Client: Which surface of the target does this antibody Fv cover?

Consultant: A mostly helical patch, with adjoining loops, on a DUF721 domain-containing protein from Actinomycetota. The structures and every change in binding are computed predictions, unconfirmed by measurement.

Client: Here is the target: MKEIEDIGSIIDLVVARMDINTKLKTSGIFNHWEEIVGKEIAKRSRPDKLVHKILYISVSTSTWANELSLMSEKLIKNINSFAGEEIVGSLRFKADL

And the starting Fv: VH: QVQLQESGPGLVKPSETLSLTCTVSGFSLSNYAMHWVRQAPGKGLEWLGVIYSSGSTYYNTPFTSRLTISVDTSKNQFSLKLSSVTAADTAVYYCARQDYALFDHWGQGTLVTVSS VL: EIVLTQSPDFQSVTPKEKVTITCRASQSVGKNLHWYQQKPDQSPKLLIKHASTLQSGIPSRFSGSGSGTDFTLTINSLEAEDAATYYCQQGRTLPFTFGQGTKLEIK

Predicted starting complex, target first:
């Protein structure tokens, strides 16, 4: 028994696999947050969602939101280097922990 | 199954450019950052640099002026060029695949000797 | 740049004994510390990821522990095939770096 996929199905499978890879890398960032940002930042923050290369981060206080937003370039670099892909372009902080 | 294989000349003359290719199979280069690591005979591992699927690179500080890493996804290959080599560049060169921030698969390595 | 210092540089060990190798980072790497085994004339092989998670296919006699700056690789009952050089690697920040290596030999 064999299955032969038409060209349309092959293209859809490739696109679906690319979407899954991005979701896996996003999940990896969420599951390894302390490893990426360090113990002190991880105590005061958690990643919430990644939408259109914007990573939304919940933080414990407005002071921490301000501190982390001043560090955005470094955080983005460390997040993307961990993921092995440039999946984050910008950060948004919300003091709602 | 994931495989990585380095290839290129084993002997390079001083002052010339060292050029290596890593050919991959079992995965897509569009989904992984790829690295070069070298090891001088009897010495430890030295990280050289990374190329992301976007084509962006980051090179270790001592190599920023001499190292170029590039990728050709259509050929399942990425490459290393190291200019102005000296005897200190004699090493086994490894290509490696990044998973998270670690190296889950390595090539078998290729020895490059810099000698007149 | 984060410097990783391993200890000892070299150890000669009797089979079945417990072996402990340490790695100290010059600044905190959290759990972003990984261990590799390299046998003579072979490429490195991933052993332990994220400080303590055993890679698939690696024998359970290997374990890792630590967080921050101090890390340990343990081999609980050394086998002859464990003769190799062991490296720690940090992935916390670029450039990624390796320890200088710990060579284990069998008596």

Numbering is sequential along each chain. Binder residues are marked heavy or light, and unmarked ones are the target's.

Heavy S56 hydrogen-bonds to E86, and heavy A101 rests against F82. Is binding lost with heavy S56N + heavy A101Y?

Consultant: Yes, predicted binding declines sharply, and no reliable pose emerges. Tyrosine may be too bulky beside F82. The start remains the incumbent, the design each mutant builds on until one beats it.

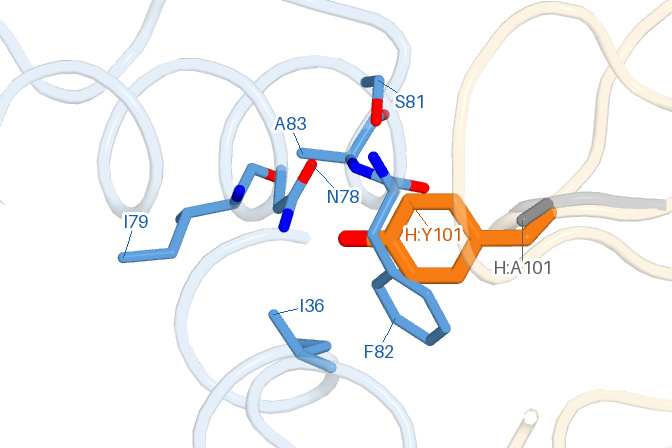
Heavy A101Y on the earlier pose near I36, S81 and F82, with the old side chain gray, the new orange and target residues blue. Each close-up shows one of several predicted models, with close polar atoms joined by dashes; the text follows the consensus of the predictions, so the two can differ.

Client: Light H50 touches H32 and hydrogen-bonds to E35, while light R92 bonds to the I36 and V37 backbone. How does light H50K + light R92N compare with the incumbent?

Consultant: It is predicted to bind far worse, with no dependable placement. Asparagine may be too short to reach that backbone.

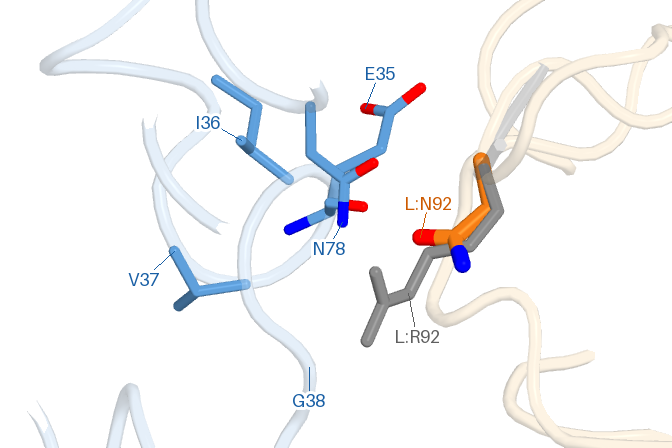
Light R92N on the earlier pose, near I36, V37 and G38.

Client: Light K31 only grazes E35, and light H50 contacts H32 and E35. Evaluate the effect of light K31H + light H50R.

Consultant: Predicted affinity increases, making this the incumbent. Light H31 lies against E35 and bonds to it through backbone, while light R50 keeps only H32. Elsewhere, heavy Y52 meets E86, heavy Y58 meets K77, and light T93 hydrogen-bonds to N78. These additions may outweigh the lost bond.

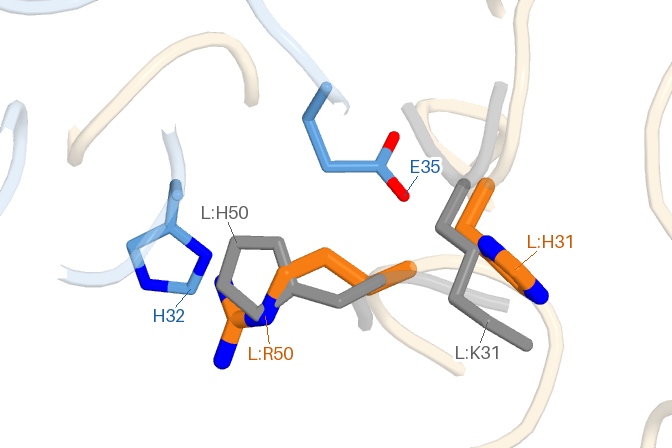
Light K31H + light H50R beside H32 and E35.

Client: Heavy Y52 lies against G84 and E86, and light N32 has a backbone hydrogen bond with E35. Does heavy Y52N + light N32H lose or gain affinity?

Consultant: It loses a great deal of predicted affinity, and its pose is uncertain. Asparagine probably cannot cover the G84 loop as a broad ring does.

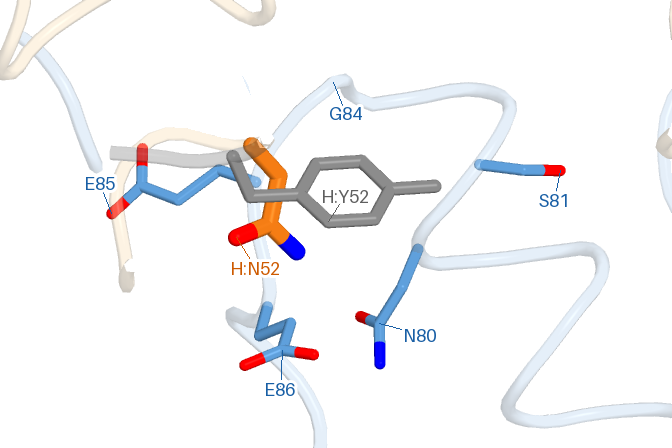
Heavy Y52N on the earlier pose, near G84 and E86.

Client: Heavy Y32 brushes K25 and G84, and light R92 bonds to the I36 backbone. Is binding lost with heavy Y32R + light R92T?

Consultant: Yes, modelled binding declines. Heavy R32 just grazes G84, and light T92 hardly reaches N78 and S81. The missing backbone bond is a likely cost.

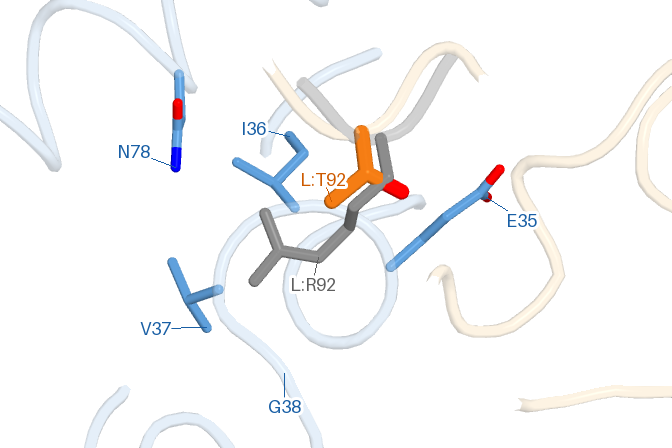
Light R92T near I36, V37 and N78.

Client: Heavy Y52 covers G84 and E86, while heavy S53 skims E85. How does heavy Y52F + heavy S53G compare?

Consultant: It is expected to bind far worse and has no convincing pose. The tyrosine hydroxyl may matter, or glycine may loosen the binder's loop; the contacts don't settle which.

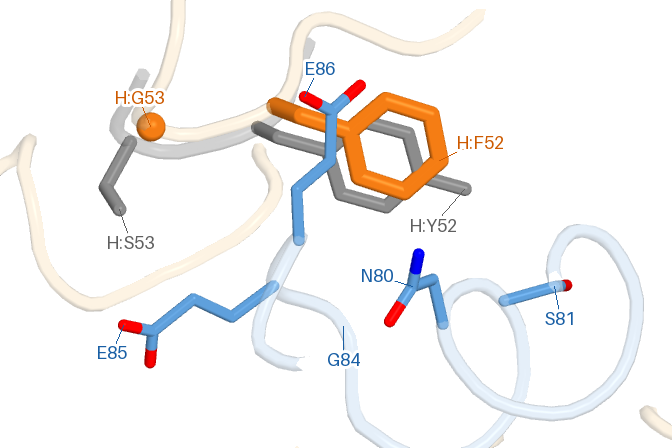
Heavy Y52F + heavy S53G beside G84, E85 and E86.

Client: Light H31 contacts E35, and light R92 holds the I36 backbone. What do you make of light H31N + light R92I?

Consultant: Computed affinity decreases. Light N31 still touches E35 but without the backbone bond, and light I92 only brushes E35, I36, N78 and S81. Each position gives up a hydrogen bond, so either could be responsible.

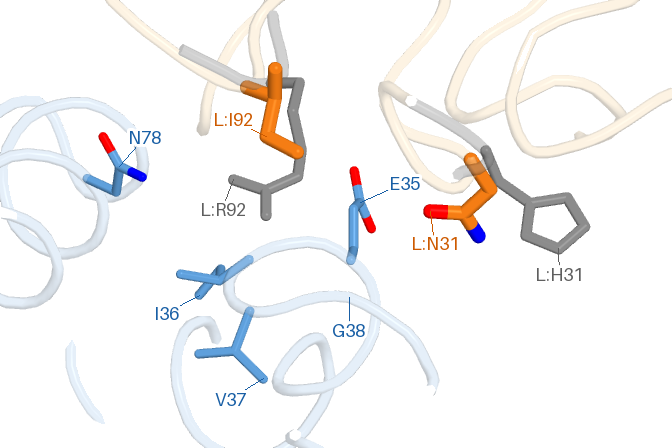
Light H31N + light R92I near E35, I36 and N78.

Client: Heavy N31 sits against N21 and has a backbone bond with K25, and light R50 leans on H32. Is heavy N31W + light R50T a gain or a loss?

Consultant: A large predicted loss, with no trustworthy pose. Tryptophan may crowd the helix around N21, and threonine may fall short of H32.

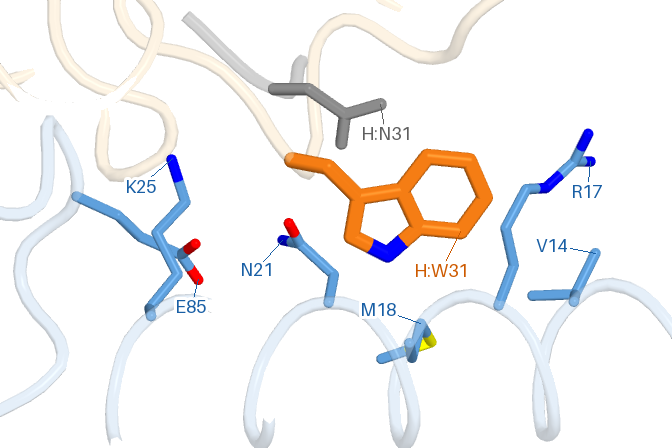
Heavy N31W near M18, N21 and K25.

Client: Heavy S56 bonds to E86, and heavy Y100 nestles against G28, H32 and F82. Is binding lost with heavy S56M + heavy Y100I?

Consultant: Yes, predicted binding falls steeply, and the placement is unresolved. Methionine has no hydroxyl to offer E86, and isoleucine probably fits the target's rings less well than tyrosine.

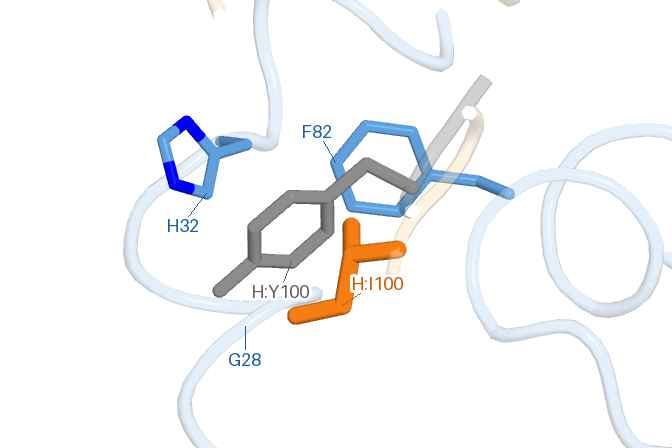
Heavy Y100I beside G28, H32 and F82.

Client: Light G30 has no lasting contact, and light N32 has its backbone bond with E35. How does light G30S + light N32S compare?

Consultant: It is predicted to bind better and becomes the incumbent. Light S30 hydrogen-bonds to the E34 backbone, and light S32 both touches and bonds to E35. Heavy Q98 adds a bond to the F82 backbone, and light R92 regains V37. Small hydroxyl side chains seem well suited to this acidic stretch.

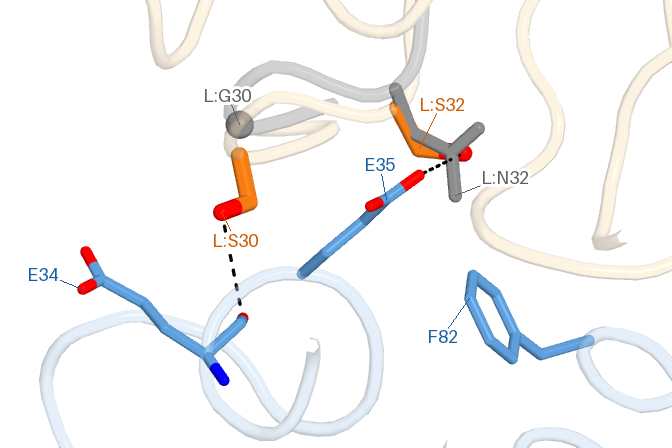
Light G30S + light N32S near E34, E35 and F82.

Client: Heavy A33 sits against G84, their backbones hydrogen-bonded, and light S30 bonds to E34. Evaluate heavy A33L + light S30A.

Consultant: Predicted affinity decreases greatly, leaving no reliable pose. Leucine probably lacks room where the backbones approach so closely, and alanine removes the hydroxyl that held E34.

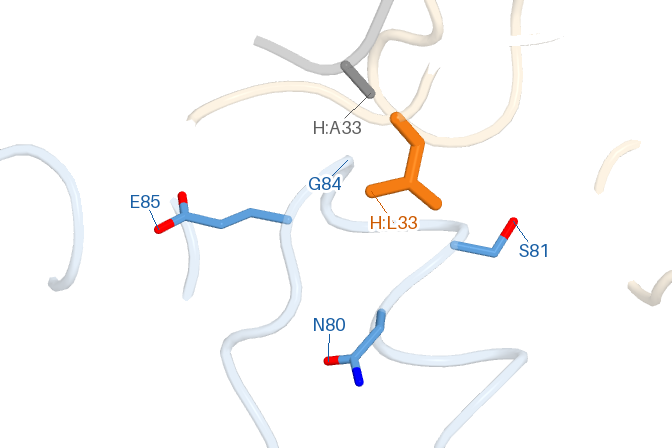
Heavy A33L near S81, G84 and E85.

Client: Light R92 bonds to the I36 and V37 backbone, and light T93 to N78. Does light R92L + light T93A lose or gain affinity?

Consultant: It loses modelled affinity. Light L92 rests on I36, light A93 scarcely meets N78, and heavy Q98 lets go of F82. Nonpolar contact apparently cannot replace these hydrogen bonds.

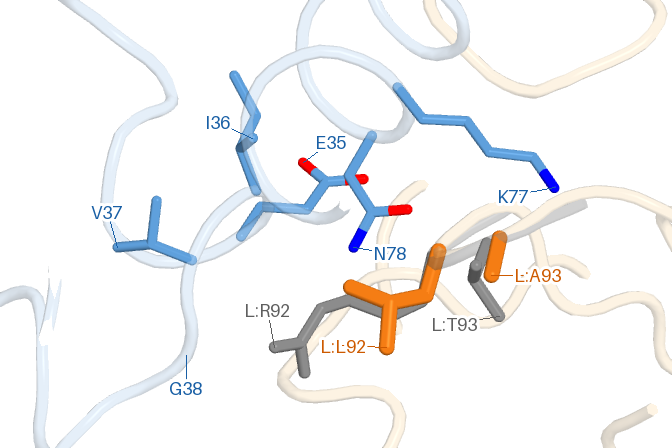
Light R92L + light T93A near I36, V37 and N78.

Client: With heavy Y52 on G84 and E86, and light R92 on I36 and V37, is binding lost with heavy Y52D + light R92K?

Consultant: Yes, predicted binding declines sharply, and the binder sits differently. Heavy D52 grazes I20 and K23, while light K92 has a backbone bond with K25 and a salt bridge with E85. The acidic loop may repel aspartate, and a salt bridge in another pose need not mean progress.

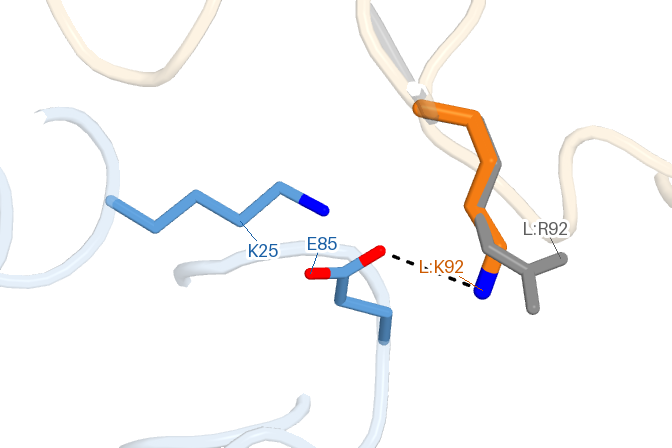
Light R92K near K25 and E85, with the old binder laid onto the new pose.

Client: Light H34 skims E35, and light R50 now lies against H32 and E35. How does light H34A + light R50L compare?

Consultant: It is computed to bind far worse, without a settled pose. Removing polar groups here may leave the charge of E35 poorly accommodated.

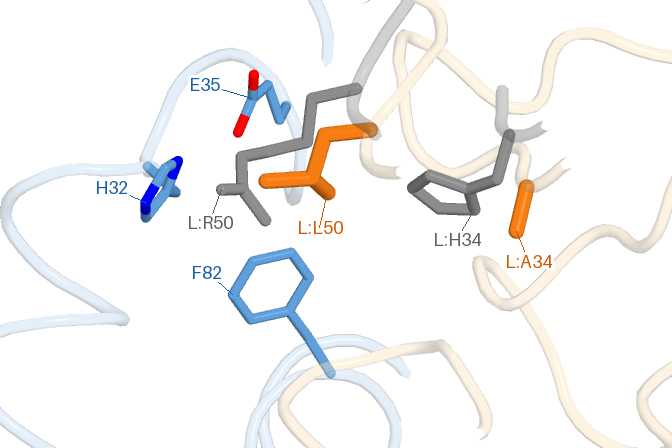
Light H34A + light R50L near H32, E35 and F82.

Client: Light R50 touches H32 and E35, and light T93 bonds to N78. Evaluate light R50H + light T93D.

Consultant: Predicted affinity increases greatly, giving a new incumbent. Light H50 keeps both contacts and restores the hydrogen bond to E35. Light D93 retains N78 and adds a salt bridge with K74. Light H31 settles against E35, though heavy A33 loses its backbone bond. The charge pair and the restored bond plausibly both help.

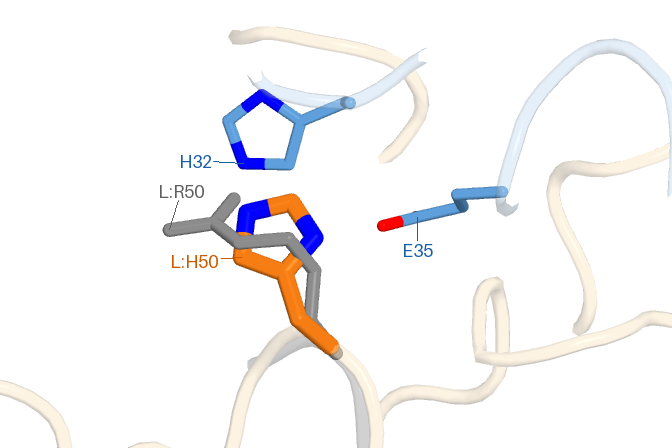
Light R50H beside H32 and E35.

Client: Heavy N31 contacts N21 and K25, and light L94 rests on S81. Does heavy N31S + light L94N gain or lose?

Consultant: It loses heavily in predicted affinity. Heavy S31 keeps the backbone bond with K25 but leaves N21, and light N94 hardly touches S81. Light H31 and light H50 also stop packing against E35, so a generally looser fit may be the cause.

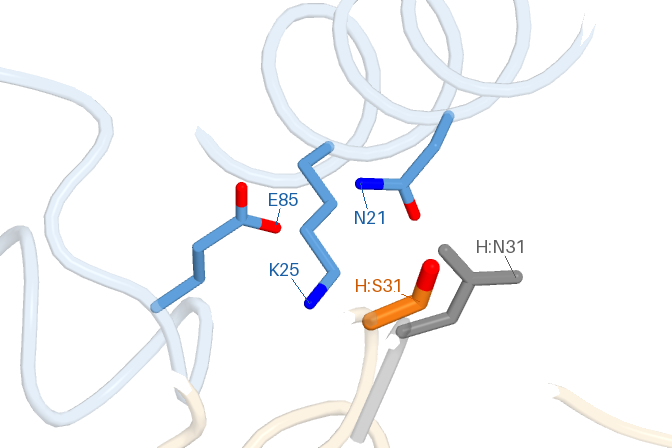
Heavy N31S near N21, K25 and E85.

Client: Heavy Q98 bonds to the S81 backbone, and heavy A101 touches F82. Is binding lost with heavy Q98Y + heavy A101M?

Consultant: Yes, expected binding drops steeply, with no credible pose. Two larger side chains probably overfill the space around S81 and F82.

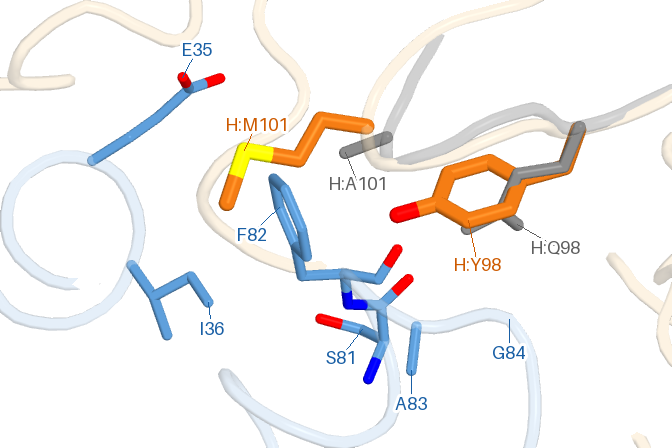
Heavy Q98Y + heavy A101M on the earlier pose, near S81 and F82.

Client: Heavy N31 contacts N21 and K25, while light S30 bonds to E34 and touches E35. How does heavy N31D + light S30G compare?

Consultant: It is predicted to bind far worse. Heavy D31 keeps only the backbone bond with K25, and light G30 makes no stable contact. Losing the hold on N21, on E34 and E35, or on both sites likely explains it.

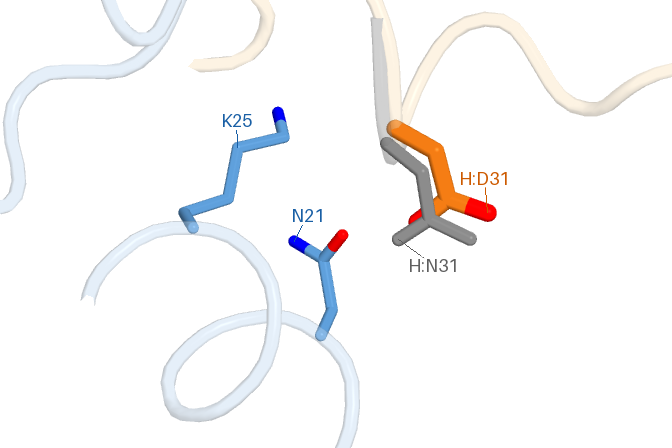
Heavy N31D beside N21 and K25.

Client: Which design is best overall?

Consultant: The one carrying light G30S + light K31H + light N32S + light T93D, with light H50 as it is in the start. It is predicted to bind far better than the start, with a confidently modelled interface.

Its sequence is: VH: QVQLQESGPGLVKPSETLSLTCTVSGFSLSNYAMHWVRQAPGKGLEWLGVIYSSGSTYYNTPFTSRLTISVDTSKNQFSLKLSSVTAADTAVYYCARQDYALFDHWGQGTLVTVSS VL: EIVLTQSPDFQSVTPKEKVTITCRASQSVSHSLHWYQQKPDQSPKLLIKHASTLQSGIPSRFSGSGSGTDFTLTINSLEAEDAATYYCQQGRDLPFTFGQGTKLEIK

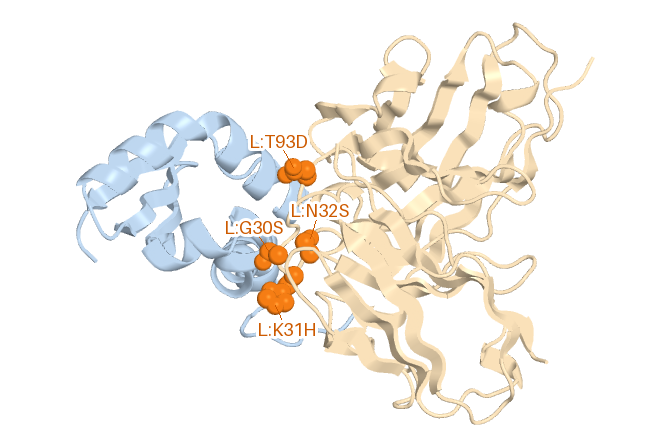
The whole final complex, with the target pale blue, the binder pale orange and side chains that differ from the start as orange spheres.

Client: What does this target want from a binder?

Consultant: On the light chain, the predictions favor polar partners. Light S30, light H31, light S32 and light H50 gather around E34 and E35. Light R92 supplies a long hydrogen-bond donor for the I36 and V37 backbone, and light D93 an acid for K74 and N78, while nonpolar light L94 covers S81.

On the heavy chain, they favor aromatic rings at heavy Y52, against G84, and heavy Y100, against H32 and F82, with small side chains at heavy A33 and heavy A101. Hydroxyls at heavy S54 and heavy S56 serve E86, and amides at heavy N31 and heavy Q98 meet N21 and the S81 backbone, respectively.

They disfavor enlarging those alanines, replacing those tyrosines, heavy N31 or light R92, and stripping polar groups from around E35. Every mutant pairs two mutations, so each position's individual role remains an inference.